Sequence variants of a minibinder against a bacterial succinyl-CoA:3-ketoacid CoA transferase

A tyrosine, set in a loop between a threonine and a phenylalanine, marked the site examined on bacterial succinyl-CoA:3-ketoacid CoA transferase. Variants of a 65-residue minibinder were compared against this target. All binding outcomes and structures described here came from computation, and none was measured.

Target sequence: MPAKFMTAKEAIALIPNGASMMVGGFGLSGQPMTLIDALLESDVCDLTVISNNVGQQGQGLGKLLLKDRLRKAIGTYFTSNPDVLRYQREGKLEVQLLPQGTFSEAIRLGGSGIAAFYTPTGAGTLLAEGKETKLFDGREYVLERSLRADIALIKAYKADRYGNLIYYKTARNFNPLMAMAADLTIAEVDEVVEIGELDPEKIVTPHLFVDVVVCREVSV

Starting binder sequence: DDFTDEIEIIVIPNPYFPEMFGLPPDIEMIEVYVFRKNKNGKWILVASDPMKEEDFEDYEEEVTA

Predicted structure:
């Protein structure tokens, strides 16, 4: 099925309060800022955000945090935004820290329908506290749950009219994995091109995984 | 938080990260997490150095293509 093309406001209207929501990005790189700005203008709240980091302080997802829109954050780099640990200490935000390799693998496997996996990462450390462990060939492994979300908000470079996506350099980051791991995937793109204009060898996310495309508005 | 002198530094290899970004697979990737124990006996994350965007600036292609 081809993706539906919408405005950012129309796309955000599909997101219910209390949703779990994957958001692409690595720092601010590859973060869907148009969609996040539309979320800020809405009243959506009680979100569980799944992202590498909660933006930067006062920027991107960091703005949503300061508006008290987030109930829980699952990610890897929370110290990059001091408001995250402050909100956690104040009891305003639940935080789940995962190592980055574990986080990325959990998303990939969630997109593949795999419920859980064993990894040696974090075994014997505080990162394994409260998790099941098992020995494989004499080495300790930690049981991790895969990750899926109700919604994925991703940033891509270009979409064709079907919704096939290509990415731009390291702005790609977690976006392709998240696109496959949600019930509804909303992609913000910089440009929409016609069918056949994307090099098929460069398509990273087939349109099958993309439900909605929002093209970034260009100001003159 | 009031911290004790107890500190835990966790250094983890990251076996997945370079290829996820389309980078050469032989780039060494590690993550560092630093916890300090507060006076209530709870371990608190106080610093971390996972992979971040500036770690890849030397590998980005030119934007002019």
């Amino acid at each position: 099925m081809p993706a539906k093309f919408m405005t950012a406001k129309e796309a955000i209207a599909l997101i219910p309060n209390g949703a779990s929501m994957m958001v692409g990005g690595f720092g601010l790189s590859g973060q869907p800022m148009t969609l996040i700005d539309a979320l800020l203008e809405s009243d959506v709240c009680d979100l569980t955000v799944i992202s590498n980091n909660v933006g930067q302080q006062g920027q991107g997802l960091g703005k949503l945090l300061l508006k008290d829109r987030l109930r829980k954050a699952i990610g890897t780099y929370f110290t990059s935004n001091p408001d995250v640990l402050r909100y956690q200490r104040e009891g305003k935000l639940e935080v789940q820290l995962l190592p980055q390799g574990t986080f990325s693998e959990a998303i990939r496997l969630g997109g593949s329908g795999i419920a859980a996996f064993y990894t040696p990462t974090g075994a014997g450390t505080l990162l394994a506290e409260g998790k099941e462990t098992k020995l494989f060939d004499g080495r300790e492994y930690v049981l991790e749950r895969s990750l899926r979300a109700d919604i994925a908000l991703i940033k891509a470079y270009k979409a064709d009219r079907y919704g096939n996506l290509i990415y731009y350099k390291t702005a790609r980051n977690f976006n392709p994995l998240m696109a496959m791991a949600a019930d509804l995937t909303i992609a913000e793109v910089d440009e929409v091109v016609e069918i056949g204009e994307l090099d098929p060898e460069k398509i990273v996310t087939p349109h099958l995984f993309v439900d909605v495309v929002v093209c970034r508005e260009v100001s003159v | 938080d009031d911290f004790t002198d107890e500190i835990e530094i966790i250094v983890i290899p990251n076996p997945y990260f370079p290829e996820m970004f389309g980078l050469p697979p032989d780039i060494e990737m590690i993550e560092v997490y630093v916890f300090r124990k507060n006076k209530n006996g709870k371990w608190i994350l106080v610093a971390s150095d996972p992979m971040k965007e500036e770690d890849f600036e030397d590998y980005e292609e030119e934007v002019t293509a």

Each step applied one or two mutations to the parent sequence, meaning the best design up to that point, and was judged against it. Mutations always refer to the binder.

Step 1 introduced V63R near the end of the binder's second helix, where the valine had only grazed target Y168 and K169. The modelled interaction was essentially unchanged, and the parent sequence stayed. The arginine found no lasting partner, suggesting that this position lay outside the working interface.

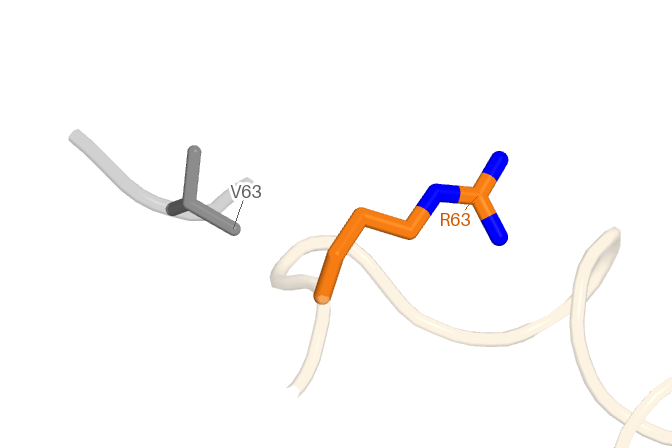
V63R, with the old binder laid onto the new pose, the old side chain gray and the new one orange; target residues, blue in close-ups, are too distant to appear. Here and below, any dashes link polar atoms that lie close in one sampled model; the description keeps to bonds found in a majority of the models.

Step 2 combined I12M and K52W. On the first strand, I12 had packed against target P99, T121 and L127, while K52 on the third strand had rested on target Y77. The variant was expected to bind about as well as the parent sequence and was set aside. Methionine reached the same residues as isoleucine, as a flexible hydrophobic substitute might, whereas the tryptophan made no steady contact.

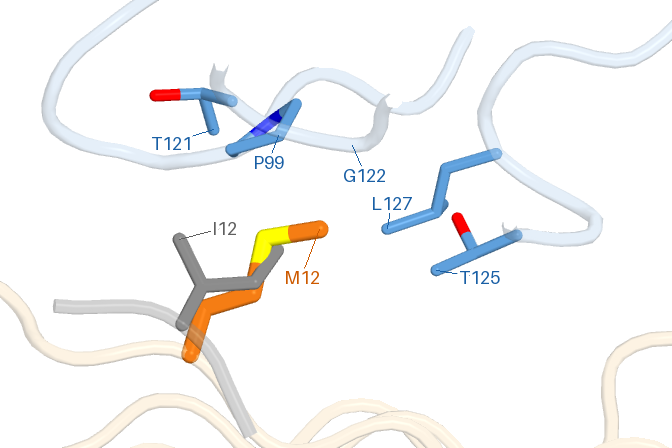
I12M beside target P99, T121 and L127.

In step 3, E8D shortened a first-strand side chain that lay against target L126. Predicted binding held level, and the mutation was not kept. Aspartate still touched L126, so the extra methylene of glutamate appeared to add little.

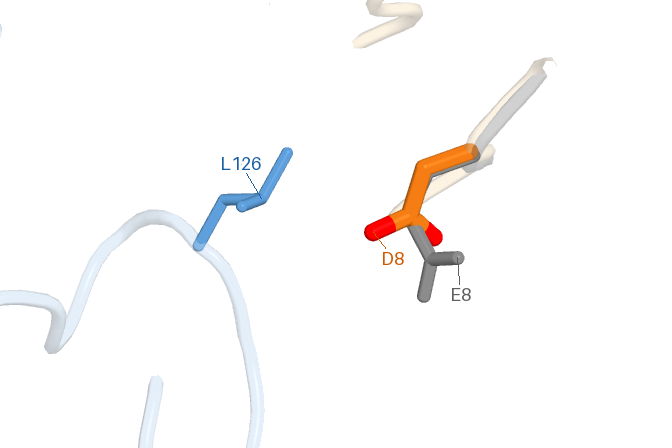
E8D beside target L126.

Step 4 made E60L in the second helix, replacing a glutamate that had packed against target T170 and hydrogen-bonded to it. The modelled interaction got stronger, and the variant became the parent sequence. The leucine itself had no steady target contact, but the binder shifted. Hydrogen bonds formed from binder N14 to target Q100, from binder S48 to the backbone of target F78, and from binder D49 to target T79. Binder L45 and S48 lost their contacts with T79, and binder I12 left target P99. The benefit may therefore have come from the new seating as a whole.

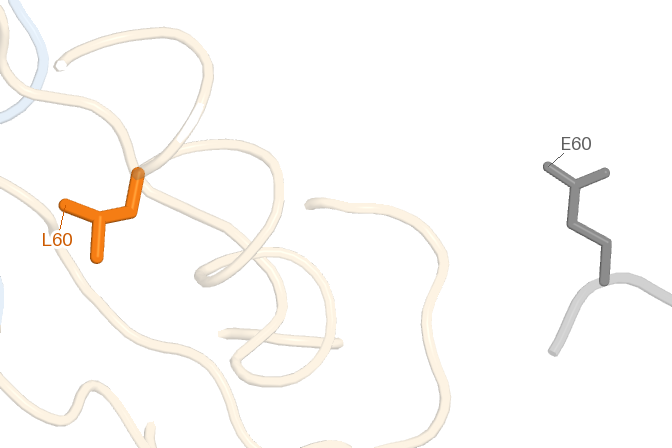
E60L, with the old binder laid onto the new pose and no target residue near enough to draw.

Step 5 paired I10E with Y33R. I10 on the first strand had packed against target T125, L126 and L127, and Y33 on the second against target L97 and L127. This variant was expected to be a much weaker binder and was dropped. It could not be placed reliably on the target, leaving its contacts unknown. Burying charges against a leucine-rich surface was probably costly, although the share of each mutation was unresolved.

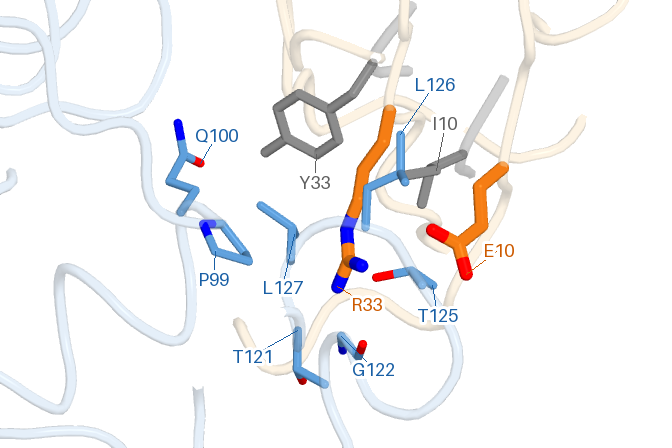
I10E and Y33R with nearby target residues, including P99, T125, L126 and L127.

In step 6, F17A removed a first-helix ring that only brushed target Q100. The modelled interaction got neither stronger nor weaker, and phenylalanine was retained. Alanine made the same marginal contact, implying that the ring contributed little in this pose.

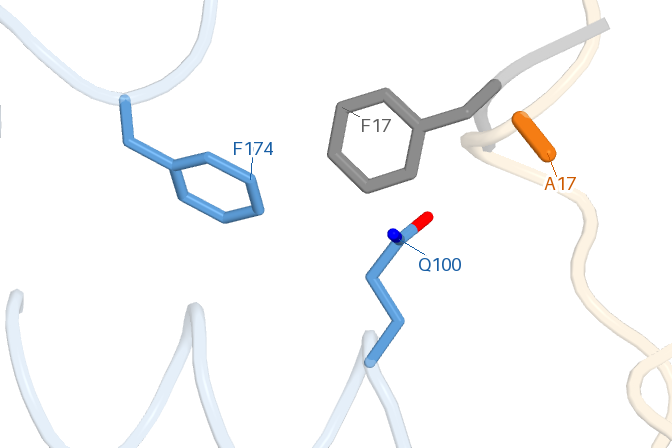
F17A near target Q100 and F174.

Step 7 placed A47I and D49Q on the third strand. A47 had lightly touched target T79 and L85, and D49 had hydrogen-bonded to T79. Expected binding was about the same, so neither mutation was carried forward. Both new side chains merely skimmed the target, while binder S48 gained packing against target F78 and a backbone-to-backbone hydrogen bond with T79. These gains may have offset the lost aspartate bond, or that bond may have been worth little.

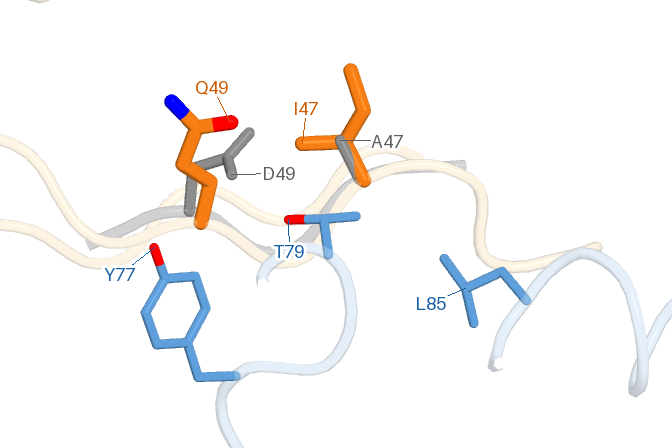
A47I and D49Q near target Y77, T79 and L85.

Step 8 combined D49Q with P50L, altering both the aspartate bonded to target T79 and the proline lying on target Y77. The modelled interaction showed no clear change, and the parent sequence stood. Glutamine again gave up the hydrogen bond, and leucine reached target F26 as well as Y77. Both variants containing D49Q thus suggested that the bond was dispensable.

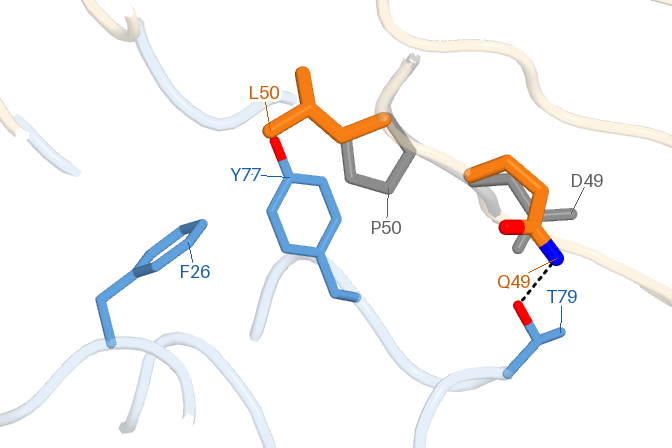
D49Q and P50L near target F26, Y77 and T79.

In step 9, W43Y exchanged the third-strand aromatic residue that lay against target L126. The variant was expected to be a comparable binder and was not adopted. Tyrosine preserved the contact, so a single ring seemed sufficient there.

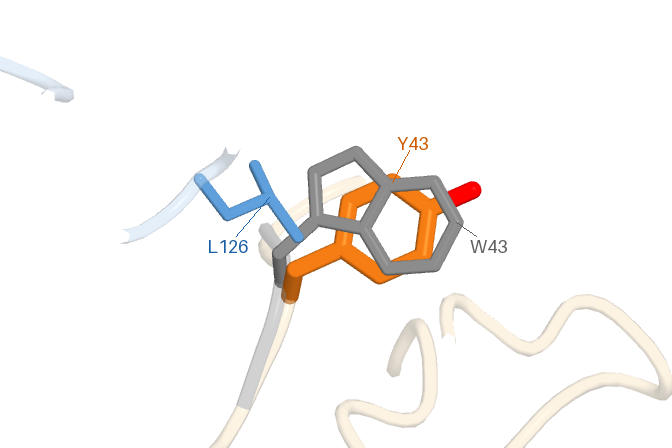
W43Y beside target L126.

Step 10 introduced Y16M and Y33F. In the parent sequence, Y16 in the first helix had no steady target contact, and Y33 packed against target L97 and L127. The result was expected to be a stronger binder, and both mutations were carried forward. M16 reached target Q100, S104 and F174, while F33 added target P99 to the two leucines. Binder D49 also packed against target T79. A flexible side chain at 16 and a ring without a hydroxyl at 33 could each have improved nonpolar packing, but their effects were not separated.

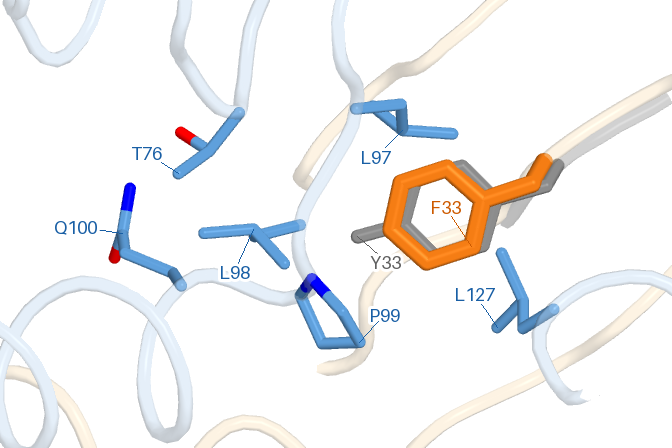
Y33F among target residues including L97, P99 and L127.

Step 11 joined F21N to E31G. F21 in the first helix had lain against target F26. E31 on the second strand had packed against target P99 and Q100 and hydrogen-bonded to the Q100 backbone. The modelled interaction got much weaker, and the pair was rejected. Asparagine still touched F26, but glycine kept none of the glutamate's contacts. Binder I44 also left target R89, and binder S48 lost its bond to the backbone of target F78. Losing the carboxylate, loosening the strand with glycine and putting an amide against an aromatic ring were all plausible causes.

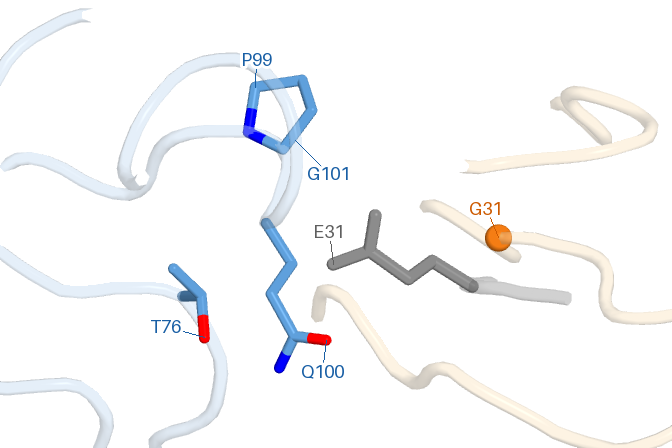
E31G near target T76, P99, Q100 and G101.

Step 12 tested F21M alone, again replacing the ring that met target F26. Predicted binding remained similar, and the parent sequence kept its phenylalanine. Methionine maintained the contact, and binder F17 joined it on F26. A large hydrophobic side chain apparently served at position 21 without being aromatic.

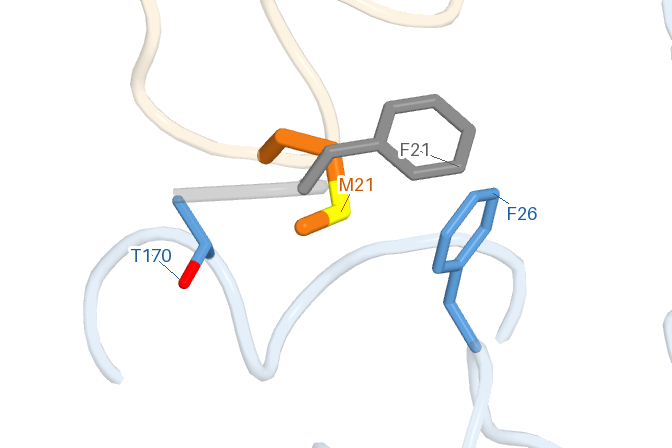
F21M near target F26 and T170.

In step 13, I10W and F35W enlarged residues on neighbouring strands. I10 had contacted target T125, L126 and L127, and F35 the same two leucines. A much weaker binder was expected from this pair, which was discarded. W35 kept both leucine contacts, but W10 retained only T125, and binder I12 lost L127. The indole rings may have been too bulky to fit together over this patch; the lost contacts pointed toward position 10 without isolating it.

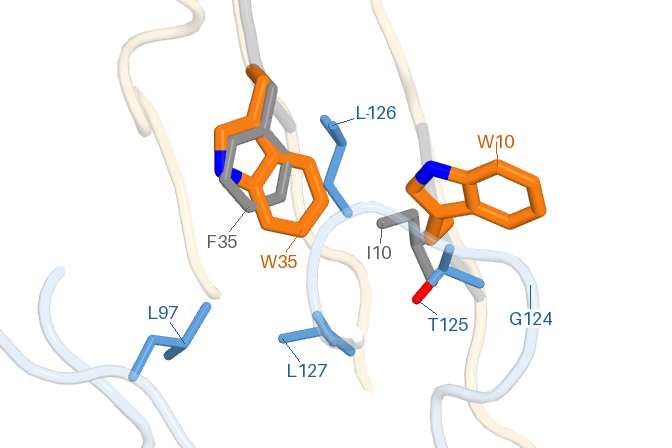
I10W and F35W near target L97, T125, L126 and L127.

Step 14 made the single mutation F35V at the second-strand position covering target L126 and L127. The modelled interaction got far weaker, so F35 stayed. Valine touched only L126. Although hydrophobic and well suited to a strand, it was probably too short to fill the space that the ring had occupied against the target helix.

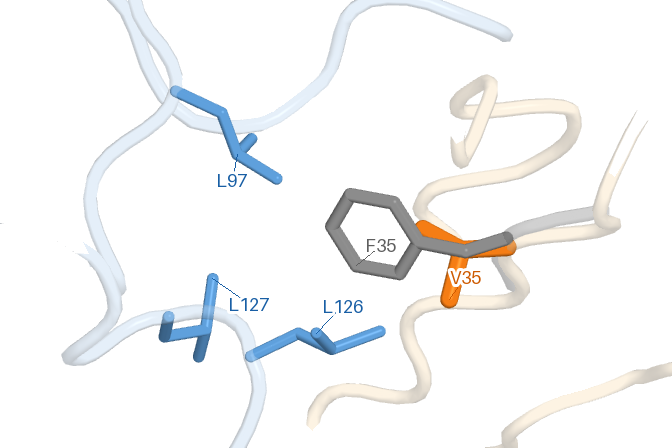
F35V near target L97, L126 and L127.

Step 15 combined E31D and D49L. E31 had lain against target P99 and Q100 while bonding to the Q100 backbone, and D49 had packed against target T79. The variant was expected to be a much stronger binder and became the parent sequence. D31 kept the backbone bond and now both packed against target Y77 and hydrogen-bonded to it, whereas L49 only grazed Y77 and T79. Binder N14 also gained a hydrogen bond to Y77, and binder F17 settled against Y77 and target F26, although binder M20 left F26. The shorter carboxylate may have helped gather polar and aromatic partners around the tyrosine, but removing the charge at 49 could also have contributed.

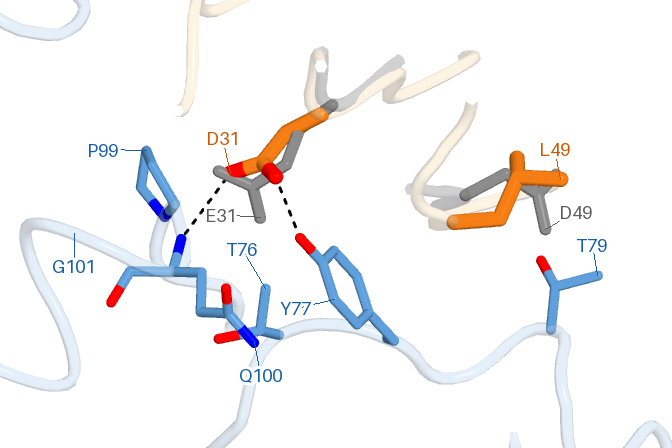
E31D and D49L with target residues including Y77, T79, P99 and Q100.

Step 16 introduced N14Q and F21G. The loop residue N14 had hydrogen-bonded to target Y77 and Q100, and F21 by then packed against target F26, Q100 and F174. The modelled interaction got weaker, and neither mutation was kept. Q14 bonded only to Y77, and G21 made just a glancing contact with target T170. Binder F17 lost F26 and Y77, while binder P15 gained target G101. Reduced aromatic packing, the missing bond to Q100, or both probably accounted for the decline.

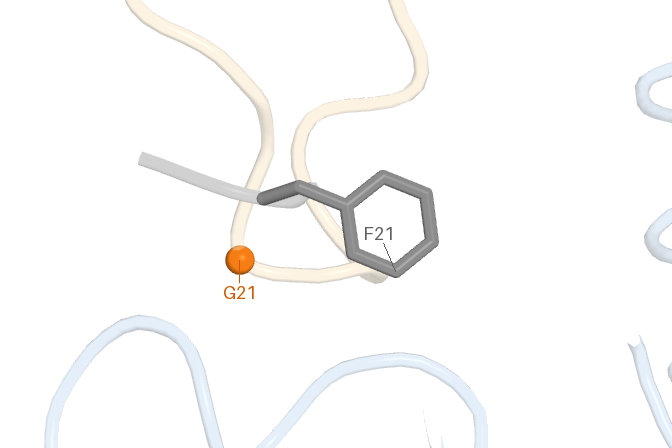
F21G, with the old binder laid onto the new pose and no target residue within drawing distance.

In step 17, F33Y was paired with L49Y. F33 had packed against target L97, P99 and L127, and L49 had lightly touched target Y77 and T79. This variant was expected to be a far weaker binder, and the parent sequence was retained. Y33 preserved the packing and added a hydrogen bond to target T76, and Y49 packed against T79, so the contacts did not explain the result. A penalty for burying the hydroxyl at 33 would agree with step 10, but neither step changed that position alone.

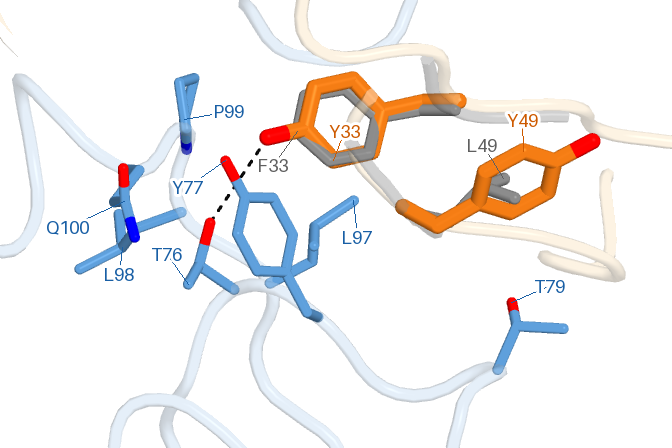
F33Y and L49Y with target residues including T76, T79, L97 and P99.

The best design of the series carried Y16M, E31D, Y33F, D49L and E60L. It was expected to be a much stronger binder than the starting design, and its interface was predicted with confidence.

Final binder sequence: DDFTDEIEIIVIPNPMFPEMFGLPPDIEMIDVFVFRKNKNGKWILVASLPMKEEDFEDYLEEVTA

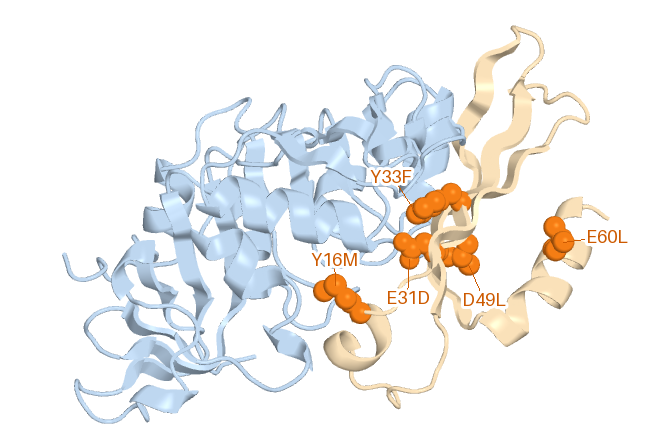
The whole final complex, with the target pale blue, the binder pale orange and side chains differing from the start shown as orange spheres.

Overall, the predictions favored a hydrophobic sheet face, formed by binder I10, I12, F33 and F35, over target L97, P99, L126 and L127. The clearest single requirement was for a large side chain at 35, where valine could not replace phenylalanine. Methionine at 12, aspartate at 8 and tyrosine at 43 were tolerated. The combinations to avoid were charges at 10 and 33, tryptophans at 10 and 35, and tyrosines at 33 and 49, each tested only as a pair.

Around target Y77 and Q100, the predictions favored short hydrogen-bonding side chains, binder D31 and N14, in a design that also had leucine at 49. Binder F17 and P50 flanked the tyrosine, and binder S48 bonded to the backbone of its loop. Target F26 and F174 were covered by the binder's first helix, where position 21 suited a large hydrophobic residue such as phenylalanine or methionine; pairs that placed glycine at 21 or 31 were disfavored. Leucine was preferred to glutamate at 60 despite making no steady target contact, apparently through its effect on how the binder sat on the site.